# Redesigning a minibinder against a Desulfarculaceae thioesterase

The target is a thioesterase superfamily protein from Desulfarculaceae, or possibly one domain of it: MIHRWRMRPLFGDTDSMGVVYHGNYLRYFERGRAELMRAAGRAYTELMDLGLHLPVSEAWVKYHRPARYDDDLVIETSVDWIKKASLRFEYKIVRAAGDDEVLLVSGATVHACVDGQGRVRPLPQWLTGLTKRSDE

The starting binder has 64 residues: MWSEEELIAFLFQQEILQKLIEAVDEASKKNGGGKGETVYVRFSLKEIRKLFKKARKEVKKALQ

Predicted complex (target, then binder):
């Protein structure tokens, strides 16, 4: 399931020419995955309550075209896979242009589930159910 | 109000995000600035643990 989040870049996201810094798309990816989880009825802070964290261990970003200040963006986020102690999100950032959408950036992040000592831990069971289709 | 463990987690997340952003920006310059090129960045578990240790030290110092 692809989650869609609408936003516009702020001046603080851009260089002096109004172009979004390449690294700042990672902040947009974070927004996308956080809102995907919230839409599924879960907040990232629930992991913190369990003493767990999901640091990015790998990131992949492909820059097709730049975003600029105040572009009408949609962040499309989906879960690619979930394993025992890791998961991968995929992202597309498109610009709305009338009836069209232009692909600006695509990417992925892989996350490791760790405790406060940085030791690998299994993902909570409710998180592994995000892609599950079992009846209960 | 954030507990000590929540403060550690917050500082850790800020540090790893900043380092990830810096790594992506540096890799982008090295790879010619984003003409359809893919930028790839990885952090080891060792690096992740180091950042947690740093965050714990900083929070402990700040709470004295």
């Amino acid at each position: 399931m692809i989650h869609r989040w609408r936003m516009r870049p702020l001046f603080g996201d851009t260089d002096s020419m109004g172009v979004v810094y390449h690294g700042n798309y990672l902040r947009y990816f974070e927004r996308g995955r956080a809102e995907l989880m919230r839409a599924a009825g879960r907040a990232y802070t629930e992991l913190m309550d369990l003493g767990l964290h999901l640091p990015v261990s790998e990131a992949w970003v492909k820059y097709h075209r730049p975003a600029r200040y105040d572009d009408d963006l949609v962040i499309e986020t989906s879960v690619d896979w979930i394993k025992k102690a890791s998961l991968r999100f995929e992202y597309k950032i498109v610009r709305a242009a009338g009836d069209d959408e232009v692909l600006l950036v695509s990417g992925a992040t892989v996350h490791a589930c760790v405790d406060g000592q940085g030791r690998v831990r299994p993902l909570p069971q409710w998180l592994t159910g995000l892609t599950k289709r079992s009846d209960e | 109000m954030w507990s000590e463990e929540e403060l550690i987690a917050f500082l850790f997340q800020q540090e790893i995000l900043q380092k990830l952003i810096e790594a992506v920006d540096e890799a982008s310059k090295k790879n010619g600035g984003g003409k359809g090129e893919t930028v790839y960045v990885r952090f080891s578990l060792k690096e992740i643990r180091k950042l947690f240790k740093k965050a714990r030290k900083e929070v402990k110092k700040a709470l004295q």

The binder's first helix lies across the target's His22, Gly23, Leu26 and Arg27 and reaches Tyr44 and Met48. Its strand pairs, backbone to backbone, with the target strand from Ser57 to Tyr63. Its second helix meets the target loop from Val114 to Val120.

Every structure and binding outcome here is a prediction, not a measurement. Each step makes replacements in the parent sequence, the best design so far, and is compared with it.

## Step 1: Asp25Glu + Gly33Phe

The binder's Asp25, in the first helix, hydrogen-bonds to the backbone of target Gly23, while loop residue Gly33 only grazes target His22. The variant outperforms in silico and becomes the parent sequence.

Glu25 keeps the bond. Phe33 settles against target His22, Tyr25 and Tyr63 through Pro66, and binder Gly34 gains a backbone bond to target His64. Covering this aromatic patch plausibly helps, though either replacement could be responsible.

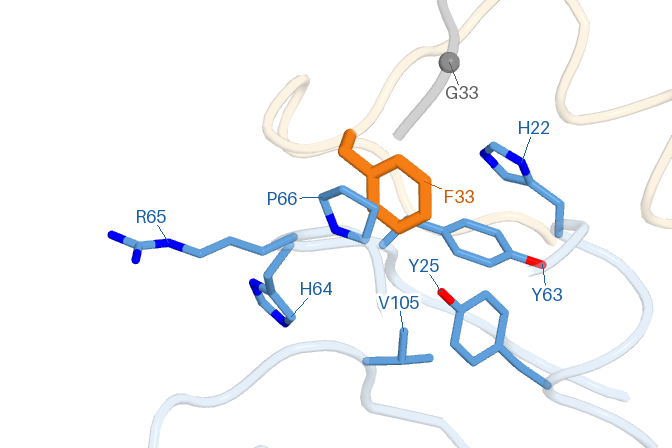
Gly33Phe near target His22, Tyr25 and Tyr63, with the old binder overlaid on the new pose (old residue gray, new orange, target blue). Dashes in these pictures mark polar contacts in a single prediction; the text goes by what most predictions agree on, which may be fewer bonds.

## Step 2: Leu20Tyr + Thr38Ile

Leu20, in the binder's first helix, rests on target Leu26 and Val56, and strand residue Thr38 on target Trp60. The modelled interaction gets much weaker, so the parent sequence stays.

Tyr20 loses target Leu26, while Ile38 keeps Trp60 and adds Lys62. Tyrosine may be too bulky for this aliphatic patch.

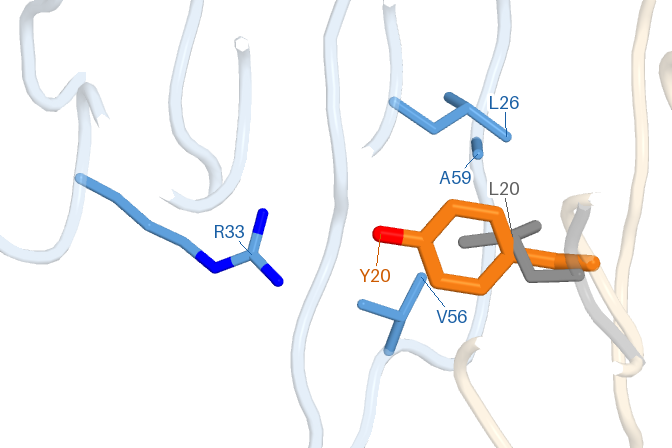
Leu20Tyr beside target Leu26, Val56 and Ala59.

## Step 3: Tyr40Ala + Arg56Gly

On the binder's strand, Tyr40 hydrogen-bonds to target Glu58 and lies against Trp60. In its second helix, Arg56 bonds to the backbone of target Gly116. By the model, this variant is less likely to bind, and it is dropped.

Both bonds disappear, and Ala40 hardly reaches the target. Either loss could matter, and glycine may also loosen the helix.

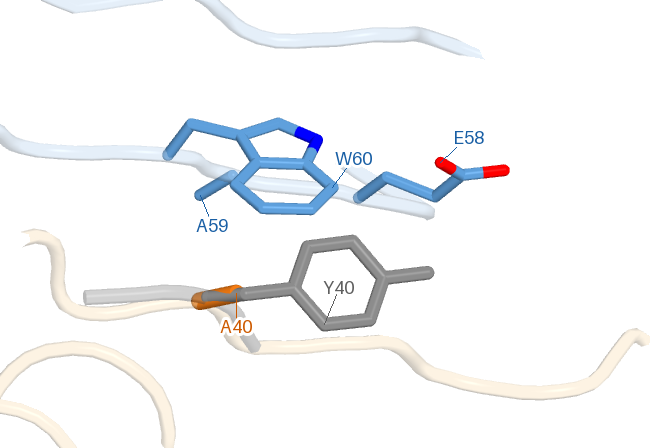
Tyr40Ala opposite target Glu58, Ala59 and Trp60.

## Step 4: Ala23Lys + Lys60Arg

Neither of these binder helix positions has a lasting contact with the target. The modelled interaction gets stronger, and both replacements carry forward.

The new side chains also stay off the target. Elsewhere, binder Val41 meets target Ala59, and binder Arg49 bonds to the backbone of target Gly118. The benefit is presumably indirect.

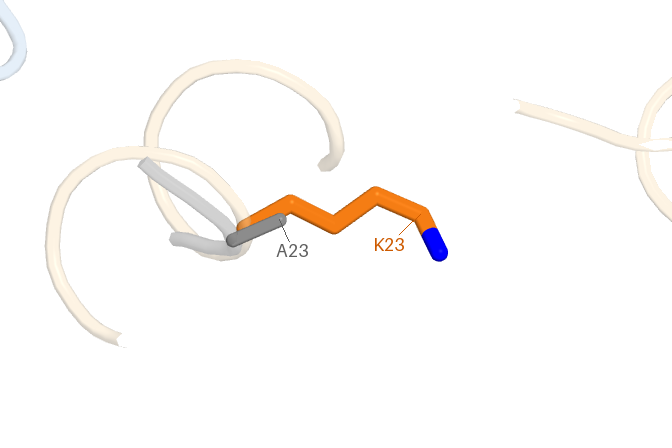
Ala23Lys, with no target residue near enough to draw.

## Step 5: Phe43Leu + Phe52Leu

The binder's Phe43 ends the strand, pairing with the backbone of target Ser57. Phe52, in the second helix, touches target His53, Val114, Gly116 and Gly118. The model rates the variant more likely to bind, making it the parent sequence.

Leu43 keeps the pairing, and Leu52 sits against target Gly116 and Gln117. Binder Ala9, Phe12 and Leu17 gain contacts with target Met48, His53 and Leu26, respectively, although binder Leu20 leaves Leu26. Smaller side chains may let the helices settle differently.

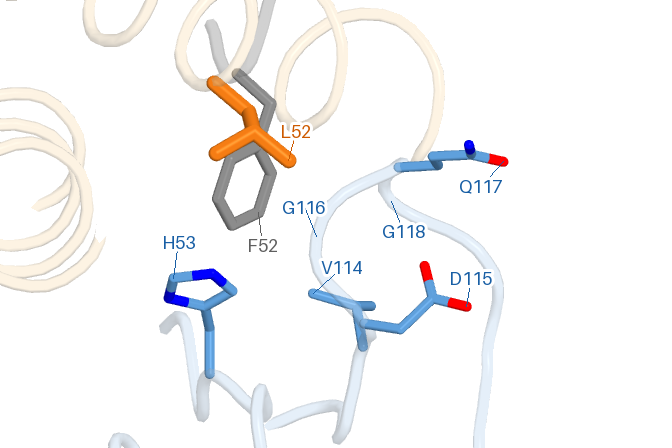
Phe52Leu by target His53 and the Val114 to Gly118 loop.

## Step 6: Gln13Ile + Arg56Leu

Gln13, in the binder's first helix, now hydrogen-bonds to target Glu30, and Arg56 still bonds to target Gly116. This pair underperforms badly in silico and is discarded.

The model cannot place the binder reliably. Neither new side chain can form hydrogen bonds, which suggests that at least one of these polar links matters.

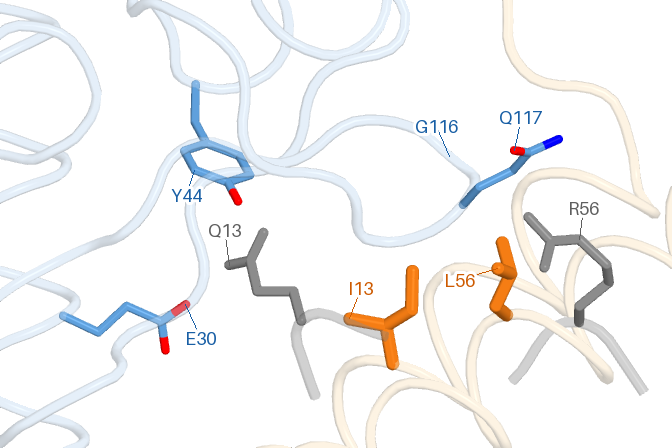
Gln13Ile + Arg56Leu, overlaid on the earlier pose, with target Glu30, Tyr44 and Gly116.

## Step 7: Val39Phe + Leu43Met

Binder Val39 pairs with target Val61 and touches Tyr63, while binder Leu43 pairs with target Ser57. The modelled interaction is essentially unchanged, and the parent sequence stands.

Both backbone bonds survive and Met43 adds packing against Ser57, but binder Val24 loses target His22 and Gly23. These hydrophobic alternatives seem tolerated.

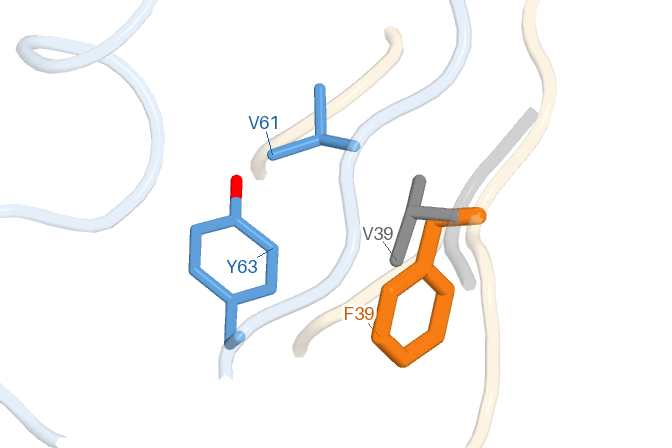
Val39Phe next to target Val61 and Tyr63.

## Step 8: Phe10Met + Leu43Tyr

Phe10, in the binder's first helix, leans on target Met48, and Leu43 pairs with target Ser57. The variant underperforms in silico and is set aside.

Met10 only brushes Met48. Tyr43 keeps the pairing, but first-helix contacts shift, with binder Leu17 losing target Arg27. A large ring with a polar tip may suit position 43 poorly.

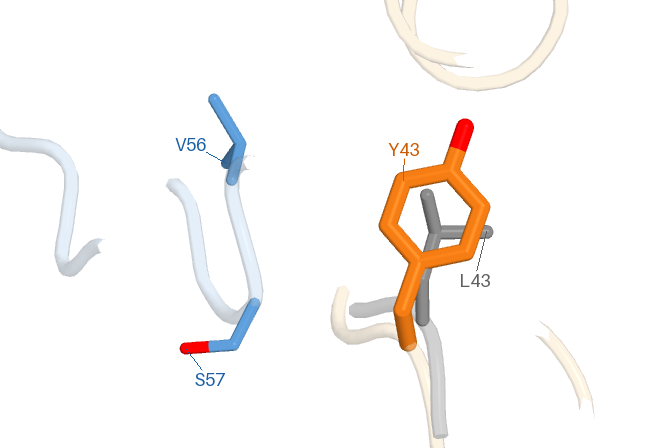
Leu43Tyr beside target Val56 and Ser57.

## Step 9: Phe10Met + Glu37Met

Binder Phe10 touches target Met48, and strand residue Glu37 shares a backbone bond with target Tyr63. The model finds binding about as likely as before, so neither replacement is kept.

Met37 preserves the bond, which needs no particular side chain. Met10 again scarcely reaches Met48, hinting that Tyr43 is the liability in step 8.

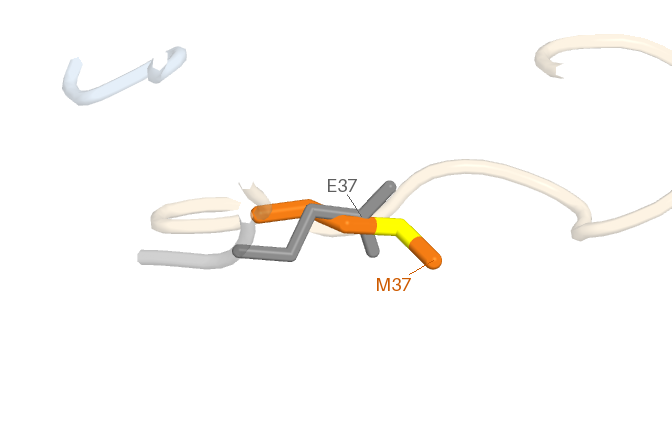
Glu37Met, with no target residue within drawing distance.

## Step 10: Phe33Ile + Tyr40Ser

Binder Phe33 covers target His22, Tyr25, Tyr63, Arg65 and Pro66, while binder Tyr40 engages target Glu58 and Trp60. In silico it is roughly a tie, and the parent sequence remains.

Ile33 retains His22 and Tyr63, and Ser40 hydrogen-bonds to Trp60. Neither ring appears essential when its substitute still engages the target.

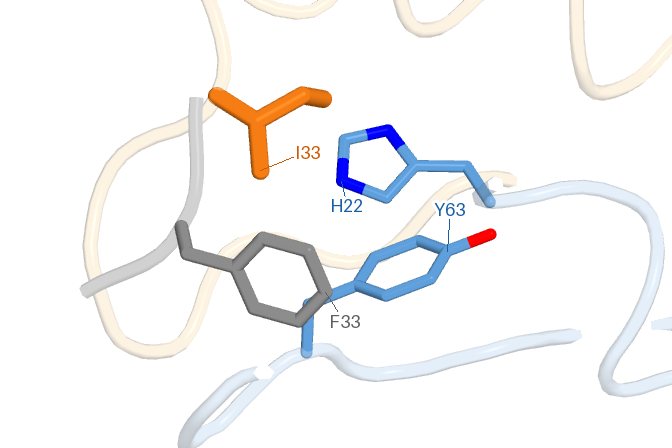
Phe33Ile with target His22 and Tyr63, the old binder overlaid on the new pose.

## Step 11: Phe10Met + Leu17Ile

In the binder's first helix, Phe10 contacts target Met48, and Leu17 contacts target Leu26 and Arg27. The modelled interaction holds about level, and the pair is not adopted.

Both new side chains make only glancing contact. Binder Ile16 gains target Val56 and binder Ser28 bonds to target His22, which may compensate.

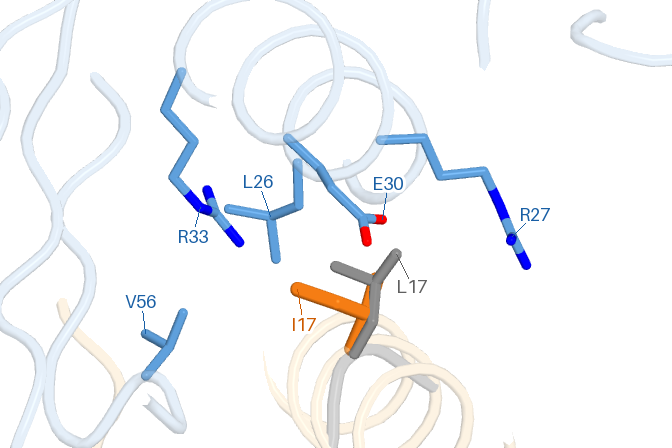
Leu17Ile among target Leu26, Arg27, Glu30 and Val56.

## Step 12: Ser28Leu + Leu43Thr

Ser28, late in the binder's first helix, touches target His22, and Leu43 pairs with target Ser57. By the model, binding becomes far less likely, so the parent sequence stays.

No dependable pose emerges. Small, polar threonine may pack poorly at position 43, though Leu28 could also be at fault.

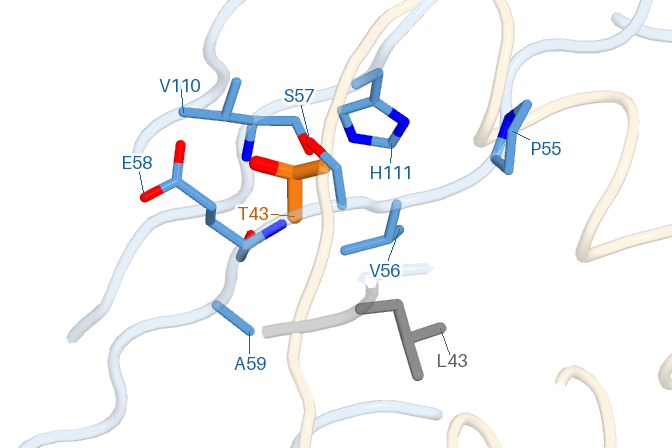
Leu43Thr, overlaid on the earlier pose, near target Pro55 through Ala59.

## Step 13: Glu37Asp + Leu43Gln

Binder Glu37 and Leu43 hold opposite ends of the strand pairing, at target Tyr63 and Ser57. The modelled interaction weakens sharply, and the variant is dropped.

Its placement is too uncertain to read contacts. Aspartate generally favors strands less, and glutamine makes position 43 polar, so either might unsettle the pairing.

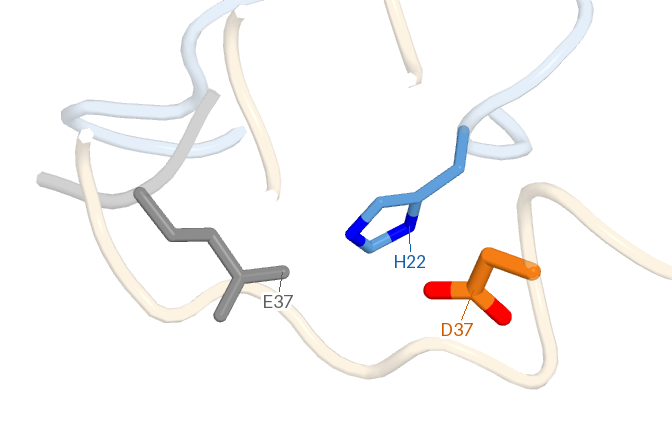
Glu37Asp, overlaid on the earlier pose, with target His22.

## Step 14: Glu25Met + Phe33Trp

Binder Glu25 hydrogen-bonds to the backbone of target His22 and Gly23, and binder Phe33 covers the neighboring aromatic patch. Performance in silico is about the same, leaving the parent sequence in place.

Met25 trades the bonds for packing on the same residues, and Trp33 touches what Phe33 does. A larger ring seems to add little.

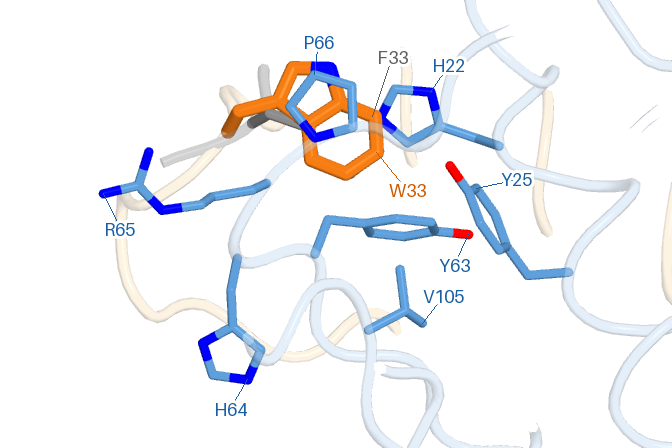
Phe33Trp against target His22, Tyr25, Tyr63 and Pro66.

## Step 15: Leu43Ser + Arg56His

Binder Leu43 and Arg56 bond to the target backbone at Ser57 and Gly116, respectively. The variant is much less likely to bind, by the model, and is discarded.

There is no trustworthy pose. Serine removes hydrophobic bulk at position 43, and histidine may be too short to reach Gly116.

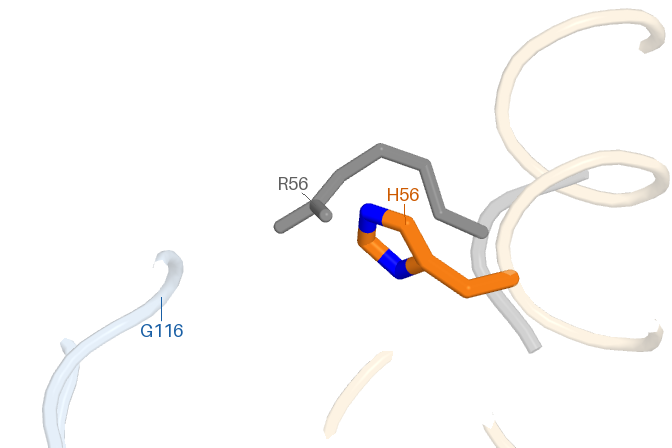
Arg56His, overlaid on the earlier pose, near target Gly116.

## Step 16: Ser28Ile + Glu37Met

Binder Ser28 rests on target His22, and binder Glu37 pairs with target Tyr63. The modelled interaction strengthens, and both replacements are kept.

Ile28 touches both His22 and Tyr63, Met37 keeps the backbone bond, and binder Ile16 gains target Val56. Since the step 9 pair containing Glu37Met is neutral, Ile28's packing against the rings is the likelier cause, though it is never tested alone.

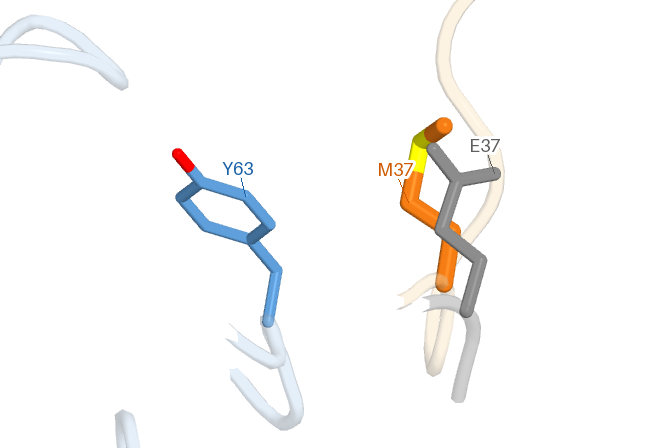
Glu37Met beside target Tyr63.

## The resulting design

The best design carries Ala23Lys + Asp25Glu + Ser28Ile + Gly33Phe + Glu37Met + Phe43Leu + Phe52Leu + Lys60Arg. It far outperforms the start in silico, with a confidently predicted interface.

Its sequence is: MWSEEELIAFLFQQEILQKLIEKVEEAIKKNGFGKGMTVYVRLSLKEIRKLLKKARKEVRKALQ

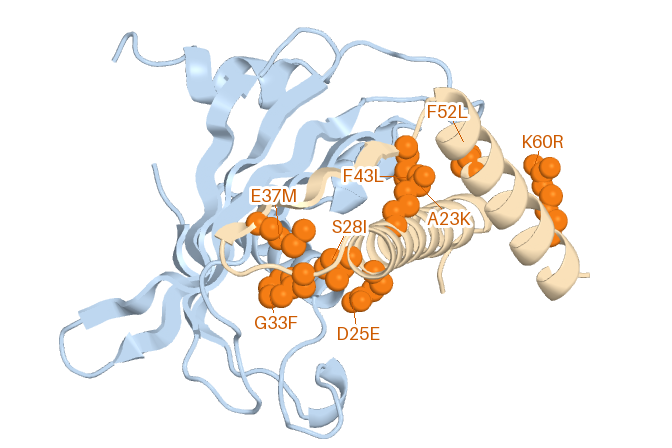
The final complex, with the target pale blue, the binder pale orange and the changed side chains as orange spheres.

## What this target wants

The predictions favor a binder strand, positions 36 to 43, paired with target Ser57 through Tyr63. Position 43 does best with leucine or methionine. Every variant with tyrosine, threonine, glutamine or serine there underperforms, although each carries a second replacement.

Near target His22 and Tyr63, they favor hydrophobic side chains at binder positions 28 and 33: isoleucine at 28, and phenylalanine, isoleucine or tryptophan at 33. Leucine suits binder position 20, against target Val56, and position 52, against the target loop.

The favored polar residues on the binder are Gln13, a hydrogen-bonding tyrosine or serine at 40, and Arg56 reaching the backbone of target Gly116. On the evidence of paired replacements, the changes to avoid are removing Arg56, placing tyrosine at 20 and making position 43 polar.